# Antibody substitutions against a Butyricicoccus HPr protein

This site on the HPr family phosphocarrier protein from Butyricicoccus mixes exposed aliphatic side chains with serines, backbone amides and scattered charges. A binder has to cover the greasy parts without leaving the polar groups unpartnered.

Target sequence: KKEVPIQMITIEHTVSESVFVHAQVAAELTQKIKPLSSTVRLVKDNASVDANSILSIIGMSIKGGDHISFILSGDSEKQDAKTLSAYLSEKL

Starting antibody Fv: VH: EVQLVESGGGLVQPGRSLRLSCTTSGFTFSDYLMSWFRQAPGKGLEWVGFIVSTEEIVTAEYAAFVKGRFTISRDDSRSIAYLQMTSLKPEDTAVYYCSRLEFGENGDYYWGQGTLVTVSS VL: DILMTQTPLSLSVTPGQPASISCKSSQSLLASKTITFLYWYLQKPGQSPQLLIYEASKRYSGVPERFSGSGSGTDFTLKIRRVEAEDVGVYYCMQIAGNSYTFGQGTKVEIK

Predicted starting complex, target first:
């Protein structure tokens, strides 16, 4: 029998030019992600980190104009993706 | 010039409390995550915890050994970070450092000079 | 918990000779081929730690070229090509891959 791969949702986002992601922004982002039941990874270029890790997000050196993506997987991934997309559009 | 100066260390009996301060200058304190580390005499470096402010809340994370005994706080209006230590044990004897560590390509790595805490009966 | 193990714990080196320090992590520290959350610090006697190498292999500003870092995943090495008297102290590897900092035990480097 062939098993279907685990479903995942990818959100693509271009960071607003006025944003520099450092400790404050990284902490806000983790606060939005922590209540989600999905596993969330943050990707920039070829780097992938746990989106709940404030230190790893800071280490990614994300700045205005950067293209980033979030990979969500879990039973609630569709709803969690909507929640995260709304935050990204408003704040990041 | 960025400056971090720890204070408040000293000799204290087991079971007592002590509050350390990290007085900072030369940068916009509220923008940065602040960390506490410690180093027992003749031993290696050990992370204690970090604290970061957002517009809405203040979040702190701690090393497992803390087990609720220490609390990190900050006063962004005065640019001071604090480490409140309670239920002190002899194994908490160490030089305590505060740090501003911003990782990444353009990161900066600042450490204070440390303040000694000695827990002894 | 990511465990960081350094070897050796102590090293005596003749001036001008090379030194090599190993650091192993219990989990991969790779974020990508270009970003590894592994850092090397030197703590000279009586001083606060100072950063030597960031992201496993990149020299921090002002660090002499005789220092180099290498490795990937879980196995990392700091090399000093020609040890000088000013290089004495304790060397630490450190990781930030989790939401925590973890240091290795330290390697004391002395001149003999």
């Amino acid at each position: 029998k062939k098993e279907v791969p685990i479903q995942m949702i990818t959100i693509e986002h271009t960071v607003s030019e006025s944003v520099f992601v450092h400790a404050q922004v990284a902490a806000e982002l983790t606060q939005k992600i922590k209540p989600l039941s999905s596993t969330v990874r943050l990707v920039k270029d070829n780097a992938s980190v746990d989106a709940n890790s404030i230190l790893s997000i800071i280490g990614m050196s994300i700045k205005g104009g950067d293209h980033i993506s979030f990979i969500l997987s879990g039973d609630s991934e569709k709803q969690d993706a909507k929640t995260l997309s709304a935050y990204l559009s408003e704040k990041l | 010039e960025v400056q971090l100066v720890e204070s408040g260390g000293g000799l204290v009996q087991p079971g007592r409390s002590l509050r350390l301060s990290c007085t900072t200058s030369g940068f916009t304190f509220s923008d940065y995550l602040m960390s506490w580390f410690r180093q027992a005499p003749g031993k290696g470096l050990e992370w204690v915890g970090f604290i970061v402010s957002t517009e809405e809340i203040v979040t702190a994370e701690y090393a497992a050994f803390v087990k609720g005994r220490f609390t990190i706080s900050r006063d962004d209006s005065r640019s001071i970070a604090y480490l409140q230590m309670t239920s002190l044990k002899p194994e908490d004897t160490a030089v305590y450092y505060c740090s501003r560590l911003e990782f990444g390509e353009n990161g900066d790595y600042y450490w204070g000079q440390g303040t000694l805490v000695t827990v002894s009966s | 918990d990511i465990l960081m193990t350094q070897t050796p714990l102590s090293l005596s080196v003749t001036p001008g000779q090379p030194a090599s320090i190993s650091c192993k992590s219990s989990q991969s520290l790779l974020a990508s081929k270009t970003i590894t959350f592994l850092y090397w610090y030197l703590q000279k006697p009586g001083q606060s730690p100072q950063l030597l190498i960031y992201e496993a292999s990149k020299r921090y500003s002002g660090v002499p070229e005789r220092f180099s870092g290498s490795g990937s995943g879980t196995d990392f090495t700091l090399k000093i090509r020609r040890v000088e008297a000013e290089d004495v102290g304790v060397y630490y590897c450190m990781q930030i891959a989790g939401n925590s900092y973890t240091f290795g035990q330290g390697t004391k480097v002395e001149i003999k």

All structures and effects here were computed, not measured. Numbering is sequential along each chain. Binder residues are marked VH or VL, and unmarked residues are the target's.

At the start, VH CDR-H2 lay against the helix carrying Ala23, Ala27 and Gln31. VL CDR-L3 and VH Phe50 met the helix beginning at Ile54 and Leu55, while VL CDR-L1 reached the strand from Ala47 to Val49.

## VL serine 32 to histidine

The predicted effect of serine 32 to histidine was stronger binding. This CDR-L1 side chain moved from Ala47 to Ser48, and VL Ile35 took up contact with Ala47, so the loop may have covered the strand more fully. VL Asn99 also gained a hydrogen bond to the Asn52 backbone. The variant became the running best.

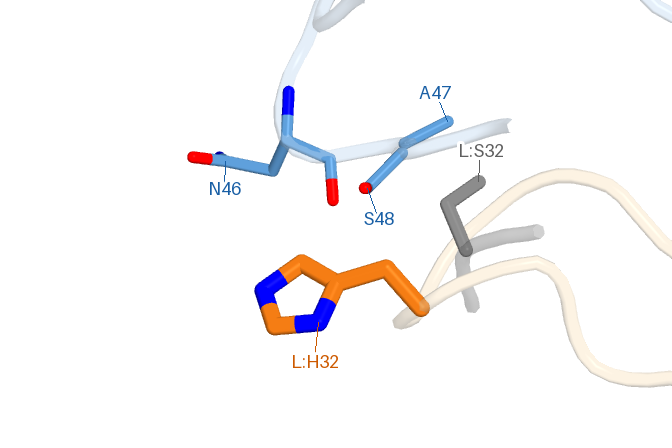
VL serine 32 to histidine near Asn46, Ala47 and Ser48, with the old side chain gray, the new one orange and target residues blue. In every panel, a dashed line is a polar contact in that particular model; only those that persist from model to model count as bonds in the text.

## VH tyrosine 32 to glutamate and serine 53 to proline; VL phenylalanine 37 to leucine and tyrosine 101 to tryptophan

These changes seemed to hurt predicted binding badly, and the complex could not be modelled reliably. The VH residues had only grazed the target, but VL Phe37 had covered Val49, Ser56 and Gly59, and VL Tyr101 had rested on Leu55. Resizing both aromatics may have spoiled the fit, though no substitution was isolated.

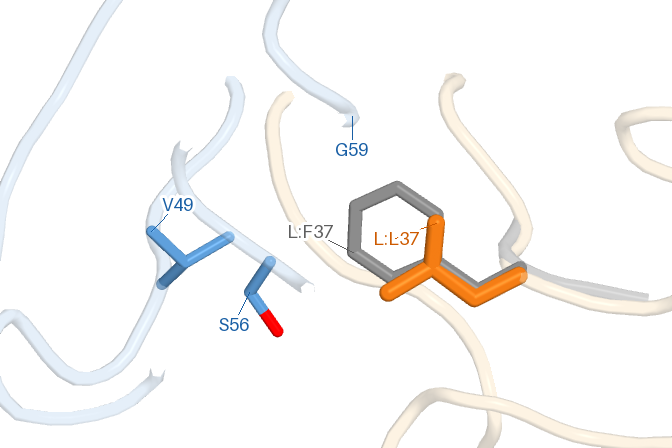
VL phenylalanine 37 to leucine, overlaid on the earlier pose near Val49, Ser56 and Gly59.

## VH leucine 33 to arginine, valine 52 to isoleucine, glutamate 102 to tyrosine and phenylalanine 103 to glycine

What this set produced was much weaker predicted binding, with no dependable placement. VH Leu33 had touched Leu55, VH Val52 had met Ala23 and Ala27, and VH Glu102 had hydrogen-bonded to His22, while VH Phe103 was marginal. A charge beside Leu55 or the loss of the histidine's partner could each have been costly.

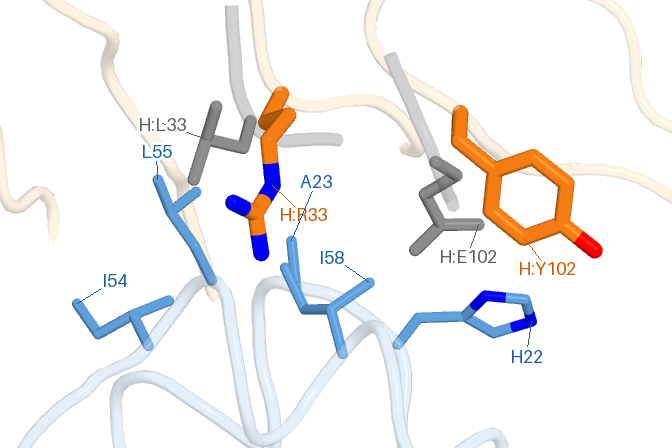
VH glutamate 102 to tyrosine and leucine 33 to arginine, overlaid on the earlier pose near His22, Ala23, Leu55 and Ile58.

## VH phenylalanine 103 to leucine; VL leucine 30 to valine, isoleucine 35 to arginine and asparagine 99 to aspartate

The computed effect of these substitutions was stronger binding, and all were carried into the new running best. VL Asp99 gave up the asparagine's bond to Asn52 but hydrogen-bonded to Ser53 and the backbone of Ile54 and Leu55. A carboxylate suits the start of a helix, where backbone NH groups lack partners.

VL Arg35 kept the contacts with Ala47 and Met60 and added a bond to the Gly59 backbone. VH Leu103 settled against Phe20 and His22, while VL Val30 made no lasting contact. This variant alone could not apportion the credit.

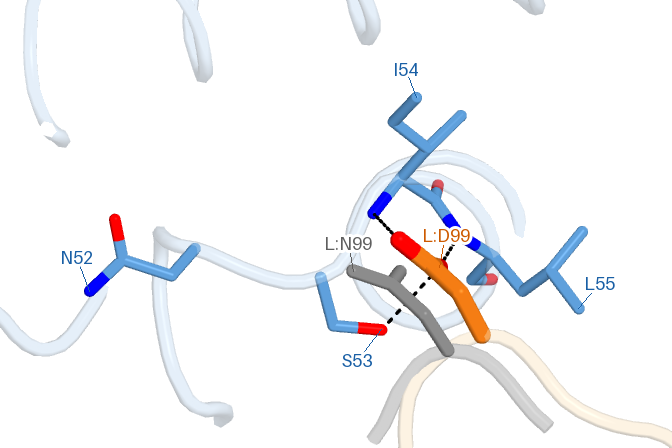
VL asparagine 99 to aspartate near Asn52, Ser53, Ile54 and Leu55.

## VH asparagine 106 to aspartate; VL arginine 35 to lysine, glycine 98 to tyrosine and aspartate 99 to glycine

This combination seemed to hurt greatly in the prediction. VL Lys35 reproduced the arginine's contacts, but VL Tyr98 and VL Gly99 lost the hydrogen bonds around Ser53. VH Asp106 also lost the asparagine's bond to the Leu55 backbone. The damage probably came from these missing polar contacts.

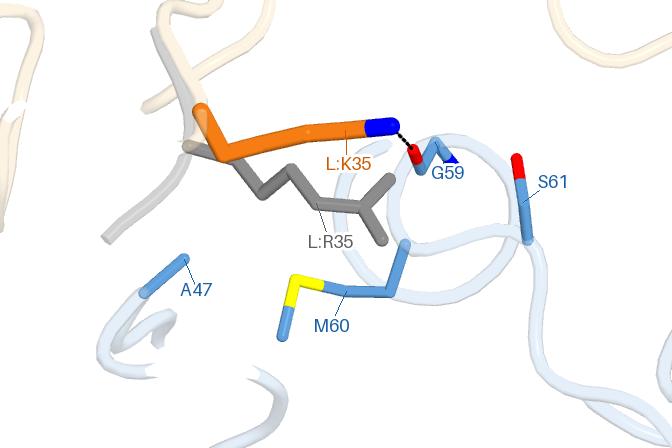
VL arginine 35 to lysine near Ala47, Gly59 and Met60, with the old binder overlaid on the new pose.

## VL threonine 34 to tyrosine

What threonine 34 to tyrosine produced was weaker predicted binding. The ring leaned on Asn46, which the threonine had only brushed. Across the interface, however, VH Leu103 left Phe20 and His22, and VH Asn106 lost its bond to Leu55. The gain at the rim apparently did not repay those losses.

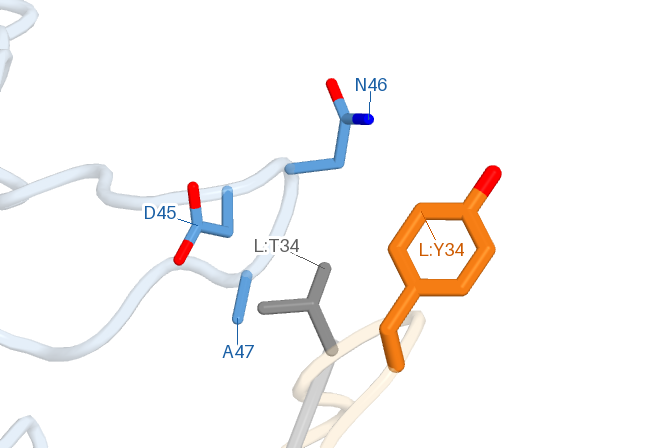
VL threonine 34 to tyrosine near Asp45, Asn46 and Ala47, with the old binder overlaid on the new pose.

## VH threonine 54 to tryptophan

The predicted effect of threonine 54 to tryptophan was far weaker binding. The CDR-H2 threonine had fitted against Ala27, Glu28 and Gln31. The indole kept Glu28 and reached Gln24 but lost Ala27 and Gln31, suggesting that it was too large to sit close to this helix.

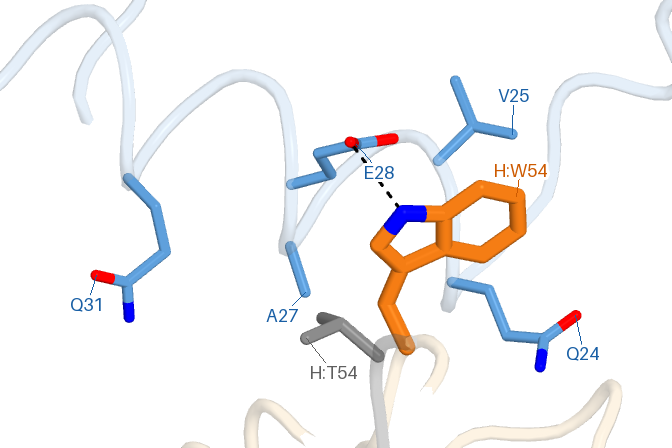
VH threonine 54 to tryptophan near Gln24, Ala27, Glu28 and Gln31.

## VH serine 30 to threonine and leucine 103 to tyrosine; VL arginine 35 to tyrosine and aspartate 99 to glutamate

These changes seemed to hurt severely in the model, and the binder shifted. VL Glu99 lost the aspartate's hydrogen bonds and lay near the like-charged Asp50, so keeping the charge had not preserved the fit. VL Tyr35 traded its bond to Gly59 for one to Asp45, and both new VH residues only skimmed the target.

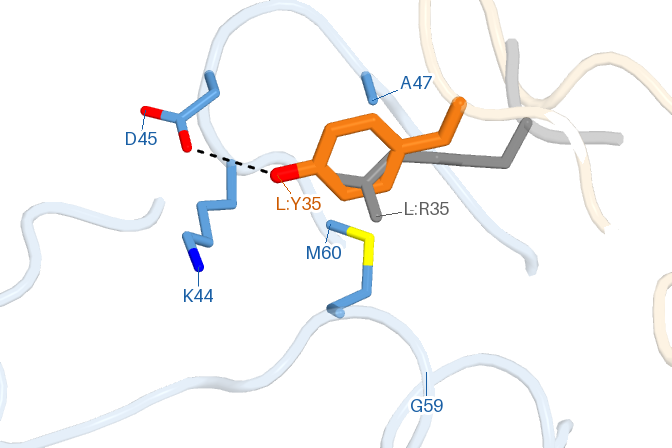
VL arginine 35 to tyrosine near Lys44, Asp45, Ala47, Gly59 and Met60.

## VL arginine 35 to isoleucine

What the reversion to isoleucine produced was weaker predicted binding. It still touched Ala47 but lost Met60 and the bond to the Gly59 backbone. This isolated the arginine as a contributor to the running best, probably because its long chain offered both nonpolar contact and a polar tip.

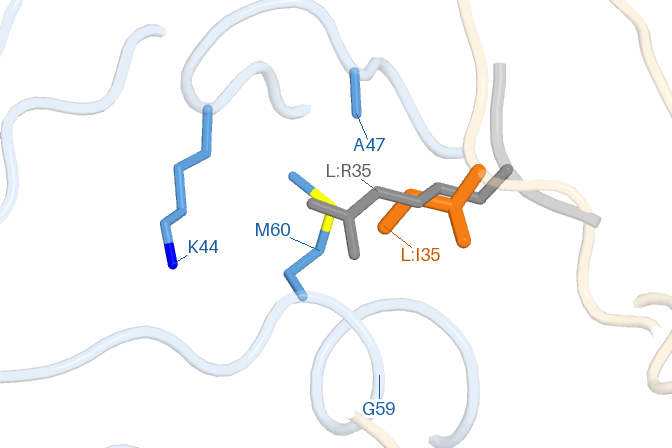
VL arginine 35 to isoleucine near Lys44, Ala47, Gly59 and Met60.

## VH valine 52 to isoleucine, glutamate 55 to arginine and asparagine 106 to glutamine; VL aspartate 99 to threonine

The modelled effect of this set was much weaker binding, with the antibody displaced. VH Ile52 added contact with Gln24. VH Arg55 removed the like-charge pairing with Glu28 but formed no stable salt bridge. VH Gln106 and VL Thr99 lost their predecessors' hydrogen bonds to the Leu55 helix, plausibly the greater cost.

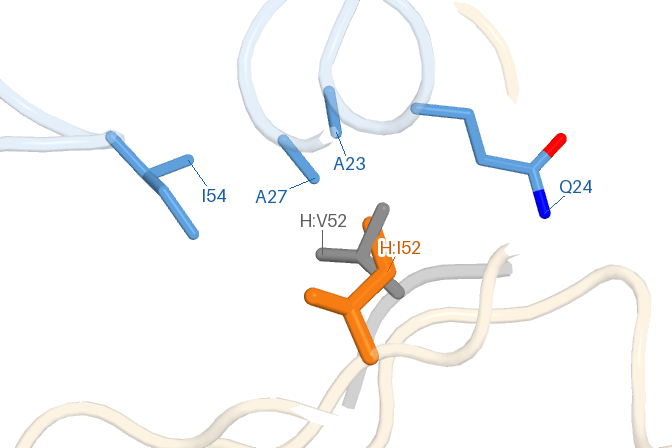
VH valine 52 to isoleucine near Ala23, Gln24, Ala27 and Ile54.

## VH leucine 33 to tryptophan and leucine 103 to tyrosine; VL isoleucine 96 to threonine and tyrosine 101 to phenylalanine

This group seemed to hurt predicted binding heavily, leaving no trustworthy complex. VL Ile96 and VL Tyr101 had both pressed on Leu55, and the VH leucines had met Ala23, Phe20 and His22. Crowding by the larger rings or poorer cover for Leu55 could have been responsible.

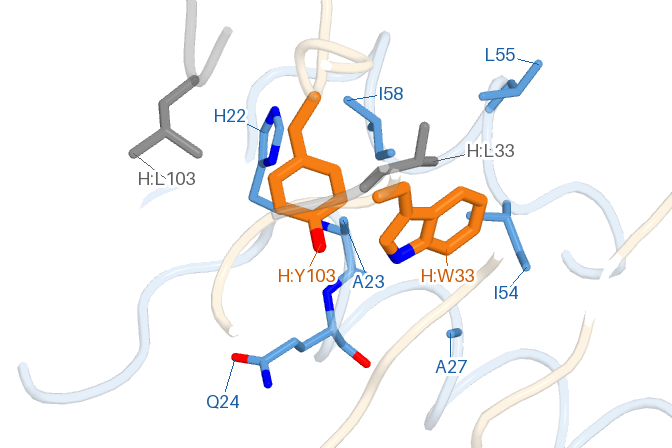
VH leucine 33 to tryptophan and leucine 103 to tyrosine, overlaid on the earlier pose near His22, Ala23, Leu55 and Ile58.

## VH asparagine 106 to glycine; VL phenylalanine 37 to isoleucine and isoleucine 96 to leucine

What these substitutions produced was far weaker predicted binding. VL Leu96 still met Leu55, but VL Ile37 no longer reached Val49. VH Gly106 lost the bond to Leu55 and the contacts with Ile58 and Gly59. The smaller side chains probably left this helix and the neighboring strand underfilled.

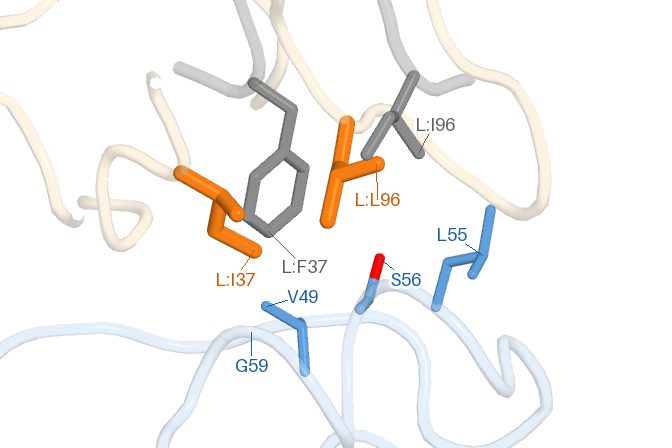
VL phenylalanine 37 to isoleucine and isoleucine 96 to leucine near Val49, Leu55, Ser56 and Gly59.

## VH leucine 33 to arginine

The predicted effect of leucine 33 to arginine alone was much weaker binding, and no reliable arrangement emerged. This CDR-H1 leucine had touched Ala23 here and Leu55 in earlier designs. Those nonpolar neighbors presumably offered nothing to offset burying a long, charged side chain.

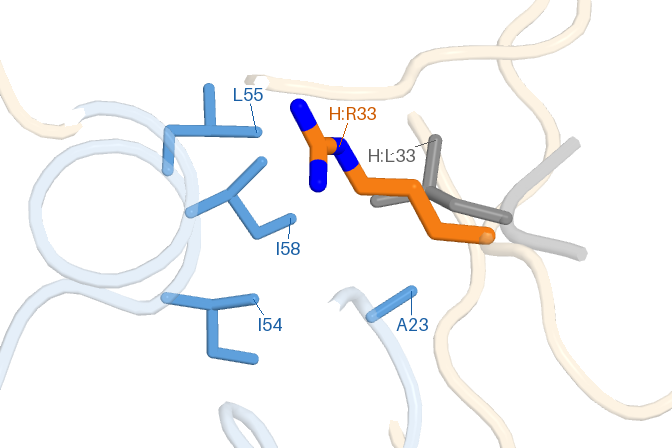
VH leucine 33 to arginine, overlaid on the earlier pose near Ala23, Ile54, Leu55 and Ile58.

## VL aspartate 99 to leucine

The aspartate 99 to leucine change seemed to hurt predicted binding sharply. Leucine is similar in size but cannot accept hydrogen bonds from Ser53 or the helix backbone. The binder moved, leaving VL Leu99 in faint contact with Phe20, which suggested that the aspartate had helped fix its orientation.

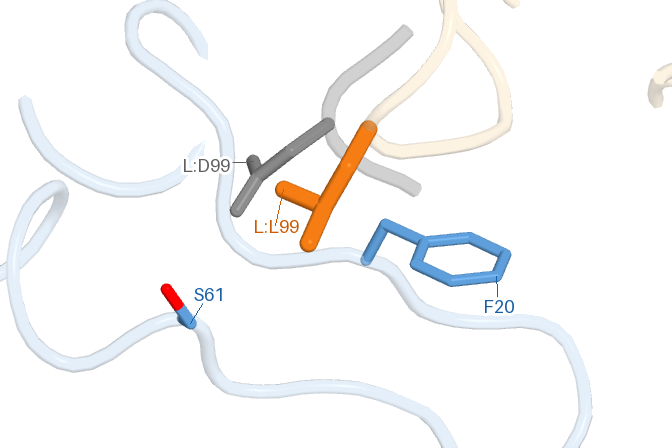
VL aspartate 99 to leucine near Phe20 and Ser61, with the old binder overlaid on the new pose.

## VH glutamate 55 to phenylalanine

What glutamate 55 to phenylalanine produced was far weaker predicted binding. The ring lay against Glu28 and removed an apparent repulsion, yet VH Leu33 lost Ala23, VH Leu103 lost Phe20 and VH Asn106 lost its bond to Leu55. The local contacts did not explain so large a drop.

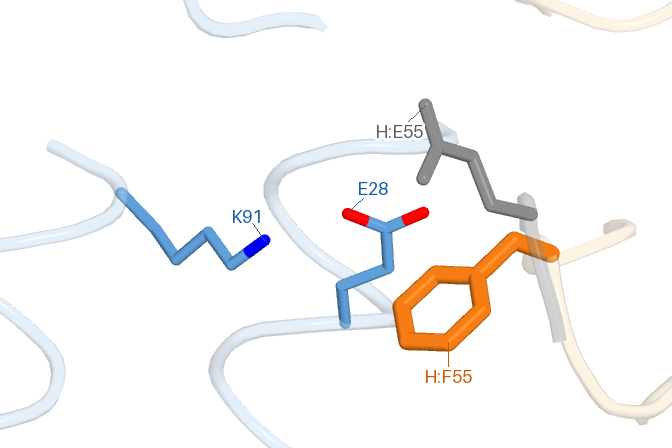
VH glutamate 55 to phenylalanine near Glu28 and Lys91.

## VH threonine 54 to asparagine and leucine 103 to phenylalanine; VL threonine 34 to glycine and glycine 98 to tyrosine

The computed effect of these changes was much weaker binding. VH Asn54 hydrogen-bonded to Glu28 but, like the tryptophan, lost Ala27 and Gln31. VH Phe103 left Phe20 and His22, VL Gly34 had no lasting contact, and VL Tyr98 lost the glycine's backbone bond to Ser53. The new hydrogen bond apparently could not compensate.

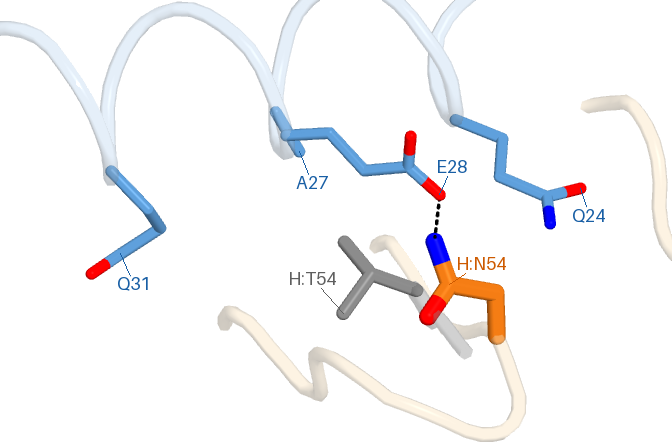
VH threonine 54 to asparagine near Gln24, Ala27, Glu28 and Gln31.

## VL aspartate 99 to tyrosine

The aspartate 99 to tyrosine change seemed to hurt greatly in the model. The antibody shifted, and the ring found no stable partner. Despite its hydroxyl, tyrosine was probably too long to replace a compact acceptor at the start of the helix.

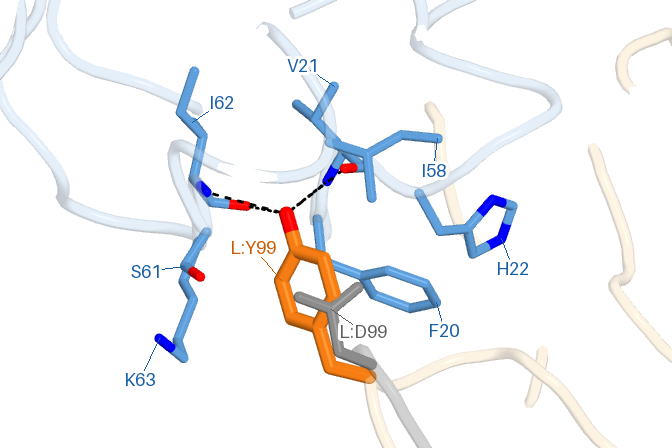
VL aspartate 99 to tyrosine near Phe20, His22, Ile58 and Ser61, with the old binder overlaid on the new pose.

## VH threonine 59 to isoleucine and leucine 103 to isoleucine; VL arginine 35 to lysine

What this set produced was tighter predicted binding, and it became the running best. VH Ile59 exchanged a hydrogen bond to Gln31 for close contact with Gln31 and Ile54, plausibly extending the nonpolar cover. VL Lys35 kept Ala47 and Met60 and, while losing the Gly59 bond, paired its backbone with that of Ser48.

VH Ile103 only grazed the target, but VH Asp31 gained backbone bonds to Ala23 and Gln24, and VH Tyr32 bonded to His22. No substitution could be credited individually.

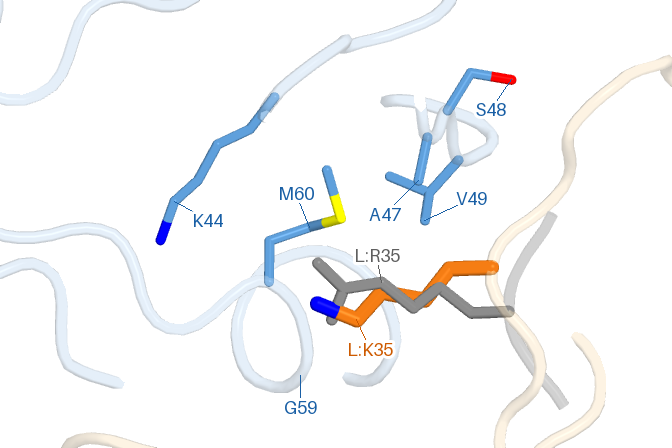
VL arginine 35 to lysine near Ala47, Ser48, Gly59 and Met60.

## The final design

That variant was the best overall, with a confidently modelled interface and far stronger predicted binding than the start. It carried VH Ile59 and VH Ile103, together with VL Val30, VL His32, VL Lys35 and VL Asp99.

Final sequence: VH: EVQLVESGGGLVQPGRSLRLSCTTSGFTFSDYLMSWFRQAPGKGLEWVGFIVSTEEIVIAEYAAFVKGRFTISRDDSRSIAYLQMTSLKPEDTAVYYCSRLEIGENGDYYWGQGTLVTVSS VL: DILMTQTPLSLSVTPGQPASISCKSSQSLVAHKTKTFLYWYLQKPGQSPQLLIYEASKRYSGVPERFSGSGSGTDFTLKIRRVEAEDVGVYYCMQIAGDSYTFGQGTKVEIK

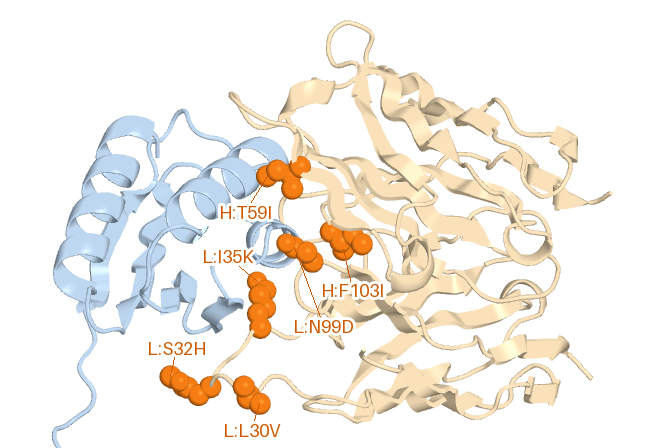
The whole final complex, with the target pale blue, the binder pale orange and side chains that differ from the start as orange spheres.

## What this target wants

The predictions favored a short hydrogen-bond acceptor at VL 99, where aspartate met Ser53 and the backbone of Ile54 and Leu55, with glycine beside it at VL 98. Around that anchor, they favored nonpolar cover for Ile54 and Leu55 from VH Leu33, VH Phe50, VH Ile59, VL Ile96 and VL Tyr101, with VL Phe37 reaching Val49. Several of these were changed only in combination, or not at all.

Along the strand, the models preferred histidine at VL 32 and a long basic side chain at VL 35. The Ala27 helix was matched by compact VH Val52 and VH Thr54, and His22 by hydrogen bonds from VH Tyr32 and VH Glu102.

The predictions argued against arginine at VH 33, leucine or tyrosine at VL 99, and large rings at VH 54, VH 55 or VL 34. Neither variant that removed the like-charge pairing of VH Glu55 with Glu28 improved predicted binding.